# Binding the helical face of a Streptomyces carrier domain

The surface our binder covers is mostly helical: a hydrophobic strip of leucine and isoleucine, with arginines to one side and acidic residues to another. It belongs to a carrier domain-containing protein from Streptomyces.

The target sequence: MSSAAQLHTCELLVARLIVRAMGHRGIAAPKPEELVEDAGLRTRDLSLFGLSSLDWIGLATQLEETIGAEIPDHVLISPEDRCVEGWAKAALTAQAAQARAPHRTH

The starting design, an 85-residue minibinder: MSLEELIEELKRLIKELKRYEARSGFSFEAMLLFRQLEMALQQLEREGAEAESEEEREEIVEEFSPILRYLRRMLERAERRERRR

This is the structural model for those sequences.
Amino acid sequence: MSSAAQLHTCELLVARLIVRAMGHRGIAAPKPEELVEDAGLRTRDLSLFGLSSLDWIGLATQLEETIGAEIPDHVLISPEDRCVEGWAKAALTAQAAQARAPHRTH
Amino acid sequence: MSLEELIEELKRLIKELKRYEARSGFSFEAMLLFRQLEMALQQLEREGAEAESEEEREEIVEEFSPILRYLRRMLERAERRERRR
Repeated sequence: MSSAAQLHTCELLVARLIVRAMGHRGIAAPKPEELVEDAGLRTRDLSLFGLSSLDWIGLATQLEETIGAEIPDHVLISPEDRCVEGWAKAALTAQAAQARAPHRTH
Repeated sequence: MSLEELIEELKRLIKELKRYEARSGFSFEAMLLFRQLEMALQQLEREGAEAESEEEREEIVEEFSPILRYLRRMLERAERRERRR
């Protein structure tokens, strides 16, 4: 599987989590596919979707549980990384690091 | 878990995590993350004070359950770092 296809898969996973969180808040959300395909939305800080630190700390927990790997704290802190693309890259990196561990299976 | 139990557990976890961070030297990244966690706790306390039904209280507990899980994972990481000292 290519790195671009893996990244796209991670972007959709993250986008689905974000859209679900927006729906829980009663915020009108685009489809997950739209978040991934539109560069402006893909790189938008989660705060600009109306989400707060409560939301993205919870989303990070859900993402980590879904991929079975820890993601770095900078995706919660840095506005440049606190977006669909930033989280997807972090998830892909975390999954790649876990796949190289000799005793891990999924 | 009751709303009161959730609030007390989050406070305990944040306090314990701050103790670990103080022993290893506060990083800038850790300080920013604790600020976000404290803001989330303040929001929980505000919503809890405004809740007037058991349904509202249960919704608040569910809403903050992921934060509880995140703090527990942070504590586990801090404990692992301490064991390597």

The binder meets this surface with its second and third helices. Every structure and binding outcome here is predicted, not measured. Each design makes one edit to the template, meaning the best binder so far, which is initially the starting design.

## The edge around target D73 and I77

Introduce R77->E and what you get is a predicted decline in binding. In the template, this helix 3 arginine forms a salt bridge with target D73 and lies against target E70. With glutamate, no reliable complex emerges, probably because a negative charge now faces acidic neighbours.

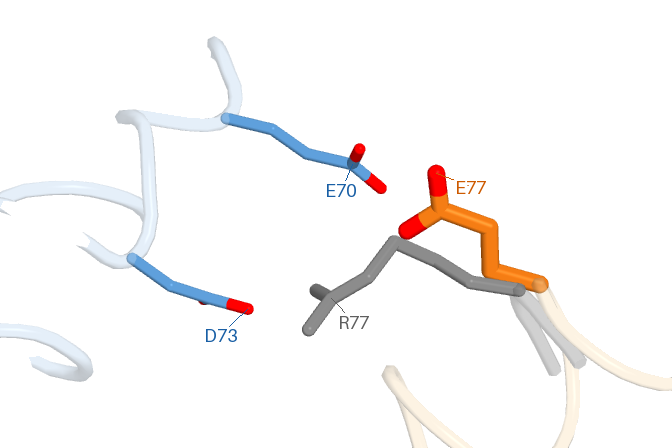
R77->E laid onto the template's pose near target E70 and D73, with the old side chain gray, the new one orange and target residues blue. The close-ups each come from a single predicted structure, whose polar contacts are dashed; the discussion ignores those that don't recur across predictions.

Compared with the template, E29->R is predicted to be about equivalent. This helix 2 position exchanges packing against target I77 for a salt bridge with target D73. Meanwhile, binder Y70 loses its hydrogen bond to D73, and binder R77 switches from D73 to target E70. The new bridge seems to displace existing interactions, leaving no net gain. The template stays.

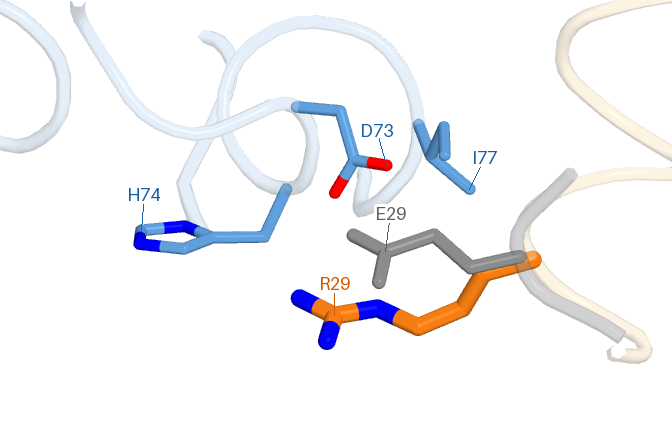
E29->R with target D73, H74 and I77.

Predicted affinity following L33->Q turns out lower. The leucine, on helix 2, rests against target D73 and I77, while the glutamine design has no dependable placement. An amide is costly to bury without hydrogen-bond partners, which may explain why it suits this spot poorly.

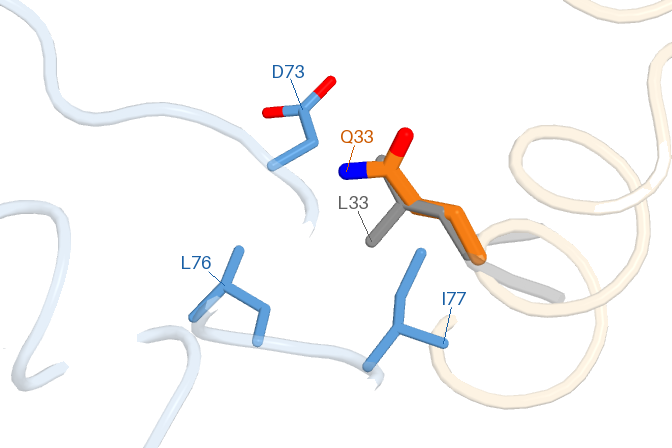
L33->Q with target D73, L76 and I77.

## Helices 2 and 3 across the hydrophobic strip

With L37->V, the modelled interaction is essentially undisturbed. Leucine reaches from helix 2 to target I57, whereas the shorter valine only grazes it. Binder L33 picks up contact with target L76, perhaps compensating. The edit is not kept.

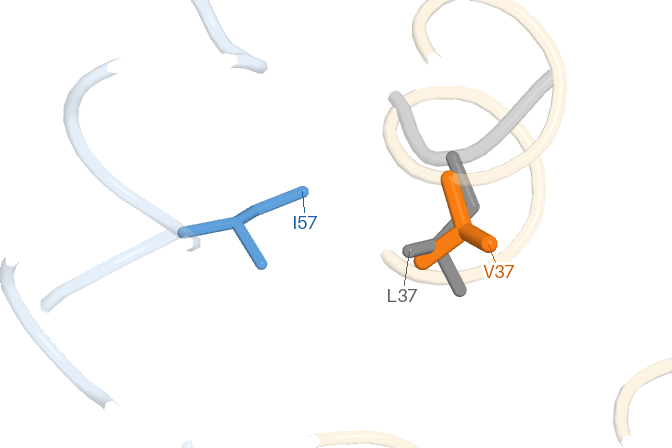
L37->V with target I57.

Now, when it comes to F34->L, predicted binding gets better. Neither side chain at this helix 2 position makes lasting contact with the target. Nearby, binder L33 gains target L76 and binder L37 loses target I57, but the previous design shifts similarly without benefit, so the contacts do not explain the gain. An effect on the binder's own packing is possible. This design becomes the template.

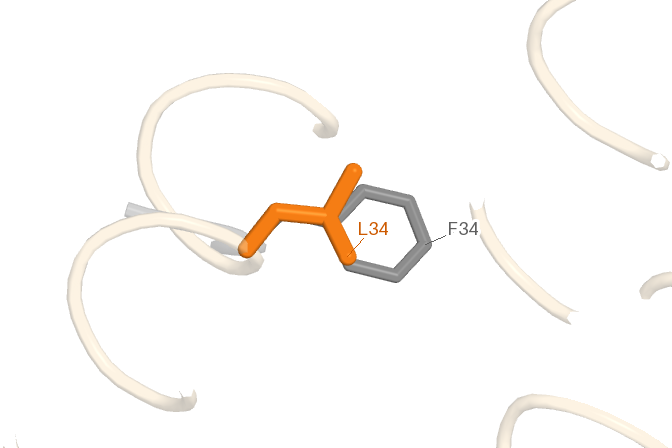
F34->L, with no target residue close enough to be drawn.

Introduce E59->F and the result is an improvement in computed binding. The glutamate, on helix 3, has no stable partner on the target, and the phenylalanine just brushes target H24. Elsewhere, binder E29 gains contact with target D73 and H74, and binder L33 with target I57, while binder Q36 loses its hydrogen bonds to target W56 and the L76 backbone. These mixed changes offer no clear cause. F59 joins L34 in the template.

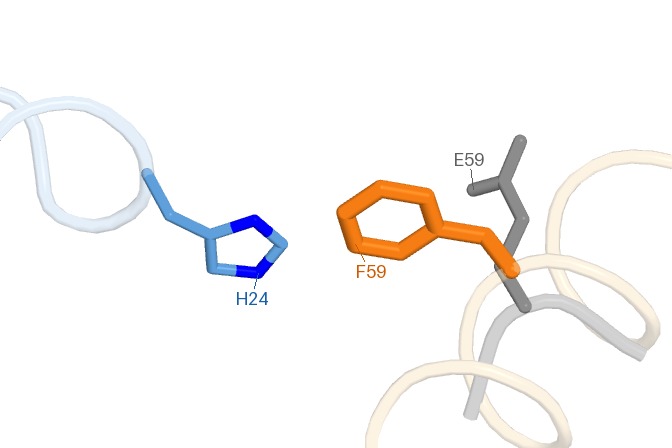
E59->F with target H24.

Against this template, Y70->T is predicted to be far worse. The tyrosine extends from helix 3 to lie on target I57 and hydrogen-bond with target D73. With threonine, the binder finds no convincing position. Threonine keeps a hydroxyl but lacks the ring's reach and surface. Since E29->R loses the same hydrogen bond at no evident cost, the ring may be the more important part.

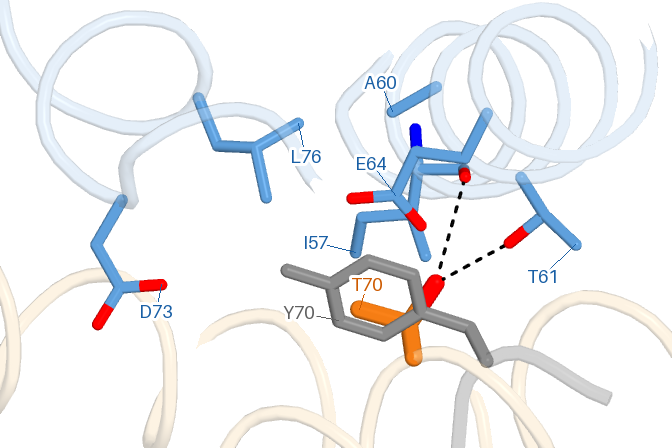
Y70->T with target I57, A60, T61, E64, D73 and L76.

Modelled affinity following I67->F turns out higher. Both side chains sit against target L54 and I57 from helix 3, so the larger ring plausibly fills the same hydrophobic space more fully. Helix 2 also settles differently: the backbone at binder Q36 and A40 hydrogen-bonds to target S53, and Q36 regains target W56. The contacts that binder E29 and L33 acquired with E59->F disappear. The template now carries L34, F59 and F67.

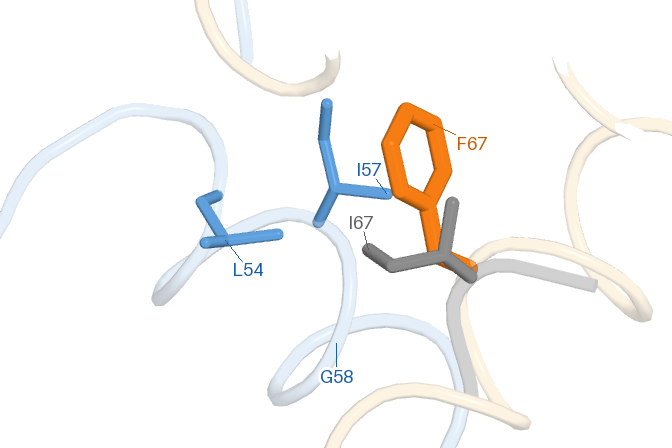
I67->F with target L54, I57 and G58.

Due to L44->F, the predicted interaction is severely undermined. This helix 2 position touches target L54 before and after, but the backbone hydrogen bonds from binder Q36 and A40 to target S53 vanish, as does the contact between binder F59 and target H24. The ring probably nudges the helix out of place. Notice that positions 44 and 67 share a target partner yet respond oppositely to phenylalanine.

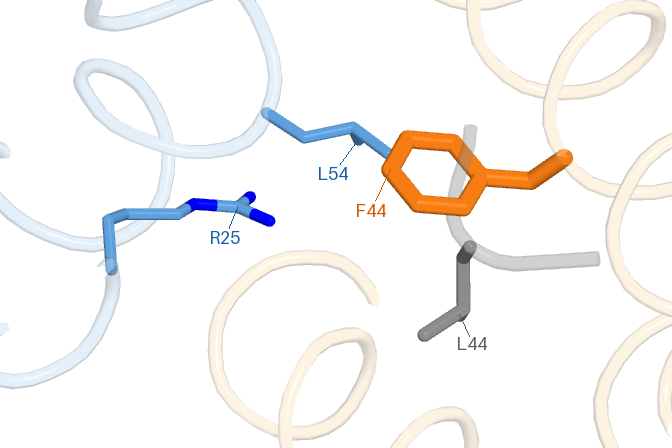
L44->F with target R25 and L54.

As for Q36->F, predicted binding gets much worse. From helix 2, the glutamine lies against target S53 and hydrogen-bonds with that residue, with target W56 and with the backbone of target L76. The phenylalanine design yields no trustworthy complex. Its side chain cannot form those polar bonds and is likely too bulky for the space.

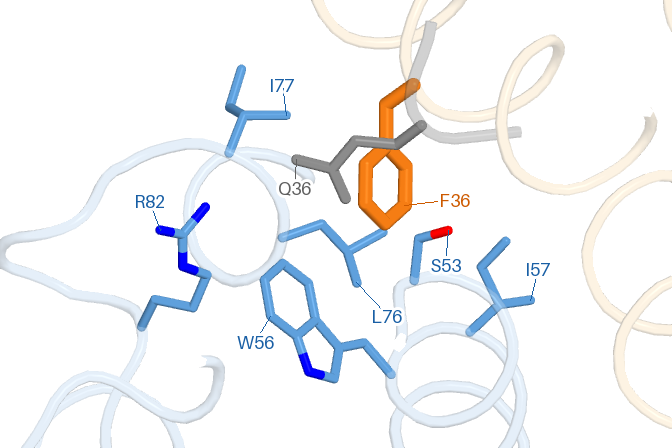
Q36->F with target S53, W56, I57, L76, I77 and R82.

## Helix 3 beside target H24 and T61

Introduce F59->E and you get no appreciable shift in predicted binding. Restoring the original glutamate removes the ring's contact with target H24 and supplies nothing in its place. The earlier gain from E59->F therefore does not show up in reverse now that binder F67 is present. That gain may depend on context, or may be less solid than it first appears. The template retains F59.

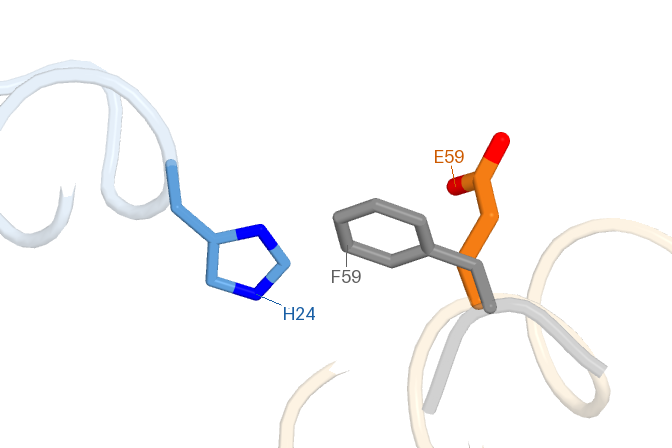
F59->E with target H24.

Set beside the template, F59->L comes out about equal in predicted binding. Leucine also fails to hold contact with target H24. Aromatic, acidic and aliphatic side chains fare alike here, suggesting that this contact contributes little. Again the template stays.

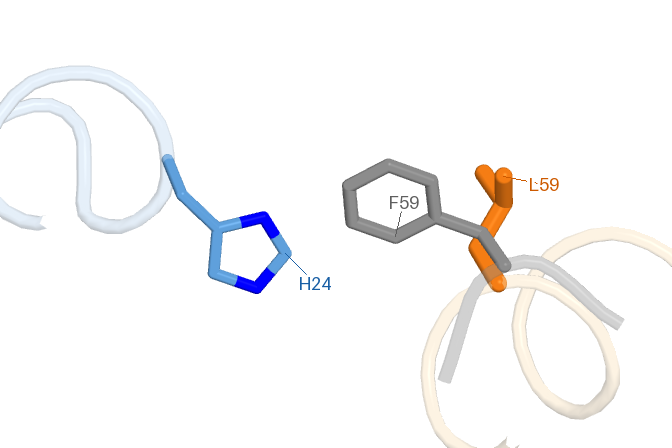
F59->L with target H24.

Computed affinity following P66->G turns out roughly unchanged. The helix 3 proline sits against target G58 and T61, with a backbone hydrogen bond to T61, while glycine makes only a glancing contact with T61. Binder E63 gains a hydrogen bond to target Q62, and binder F64 reaches target G58. Binder Y70 leaves target I57, and the backbone bonds from binder Q36 and A40 to target S53 are lost. Gains and losses apparently balance, so those backbone bonds alone cannot be decisive. The edit is not carried forward.

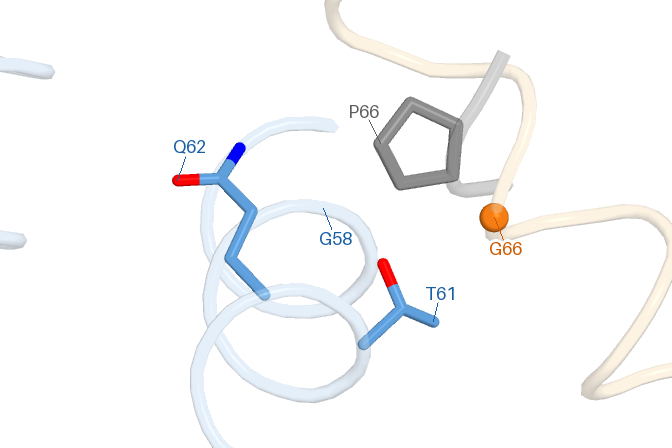
P66->G with target G58, T61 and Q62.

## Around target I77, D73 and S53

Due to L32->V, the modelled interaction is greatly weakened. Both residues touch target I77, but farther along helix 2, binder A40 loses its backbone bond to target S53 and binder L44 comes away from target L54. Perhaps the shorter, beta-branched valine maintains its contact only by shifting the helix. Keeping a partner need not mean keeping the fit.

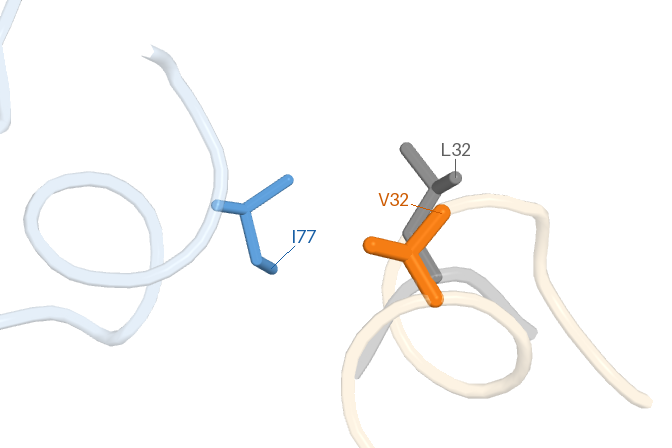
L32->V with target I77.

Turning to R77->H, predicted binding gets far worse. The arginine's salt bridge with target D73 gives way to a design with no well-defined bound position. Histidine is shorter and mostly neutral at physiological pH. Together with R77->E, this suggests that the acidic edge calls for a long, positively charged side chain, and that avoiding a negative charge is not enough.

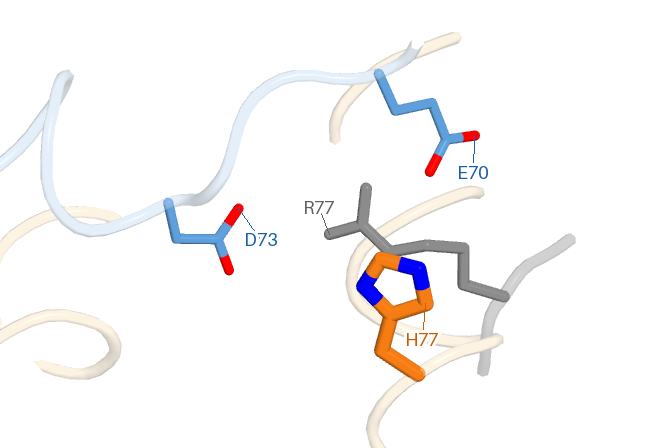
R77->H with target E70 and D73.

Introduce Q43->R and what follows is a steep decline in predicted binding. The helix 2 glutamine rests on target L54. Arginine keeps that contact and adds a hydrogen bond to target S52, but brings its positive charge close to target R25. Binder A40 parts from target S53, and binder L44 from L54. Repulsion, possibly with crowding, seems to outweigh the new bond.

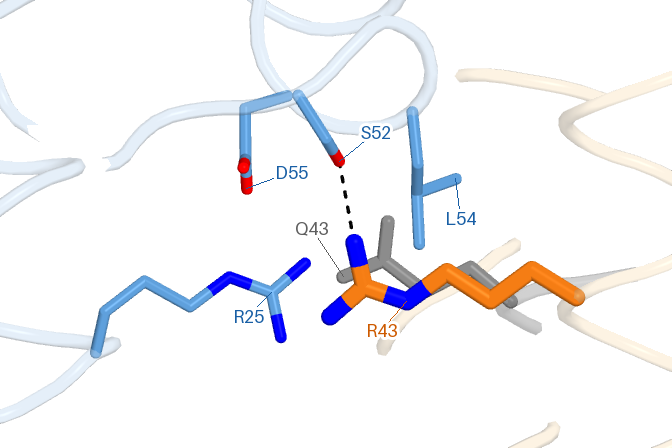
Q43->R with target R25, S52, L54 and D55.

Relative to the template, Q36->E is predicted to be about the same. Glutamate hydrogen-bonds to target S53 and W56, and forms a salt bridge with target R82 in place of glutamine's bond to the target L76 backbone. Binder L37, A40 and P66 lose interactions with target I57, S53 and G58, respectively. Unlike phenylalanine, glutamate preserves the size and polarity of glutamine, which likely explains why it is tolerated. The template keeps Q36.

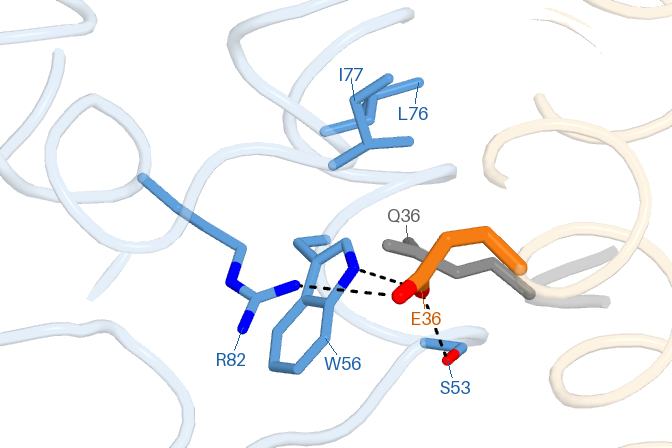
Q36->E with target S53, W56, L76, I77 and R82.

Expected affinity following E29->L turns out lower. Both side chains only skim target I77, so the added hydrophobicity brings no real packing. Binder Q36 exchanges its backbone bond to target S53 for a side-chain one, binder A40 loses its bond to S53, and binder F59 leaves target H24. These changes do not clearly explain the decline, though the tolerance for arginine hints that this peripheral position prefers a polar residue.

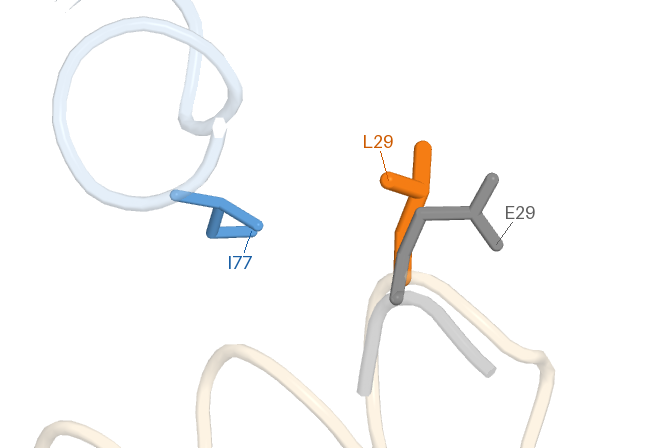
E29->L with target I77.

## The interface as a whole

The best design carries F34->L, E59->F and I67->F. It is predicted to bind far better than the starting design, with a confidently modelled interface.

Its sequence: MSLEELIEELKRLIKELKRYEARSGFSFEAMLLLRQLEMALQQLEREGAEAESEEEREFIVEEFSPFLRYLRRMLERAERRERRR

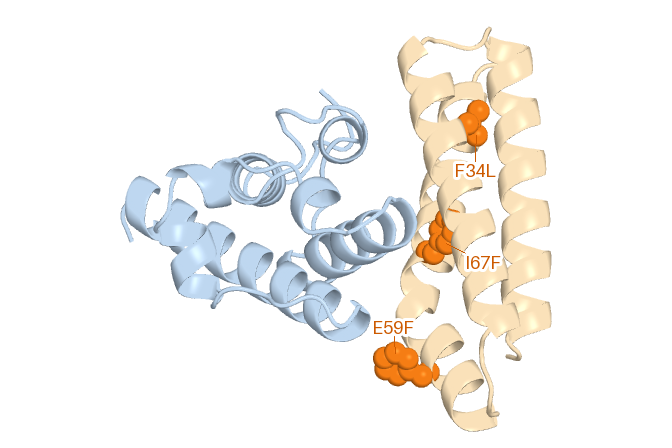
The whole final complex, with the target pale blue, the binder pale orange and side chains that differ from the start as orange spheres.

The predictions favor closely fitted hydrophobic side chains over target L54, I57, L76 and I77: leucine at binder positions 32, 33 and 44, phenylalanine at 67 and tyrosine at 70. Behind that contact surface, they prefer leucine to phenylalanine at 34, for reasons that remain unclear. Binder positions 37, 59 and 66 tolerate the alternatives tried.

For polar contacts, they favor glutamine or glutamate at binder position 36, facing target S53 and W56, and arginine at 77, facing target D73. Either charge appears acceptable at 29. In the binder, the predictions argue against shortening 32 or 70, making 33 polar or 29 hydrophobic, placing a bulky ring at 36 or 44, giving up the positive charge at 77, and adding one at 43, next to target R25.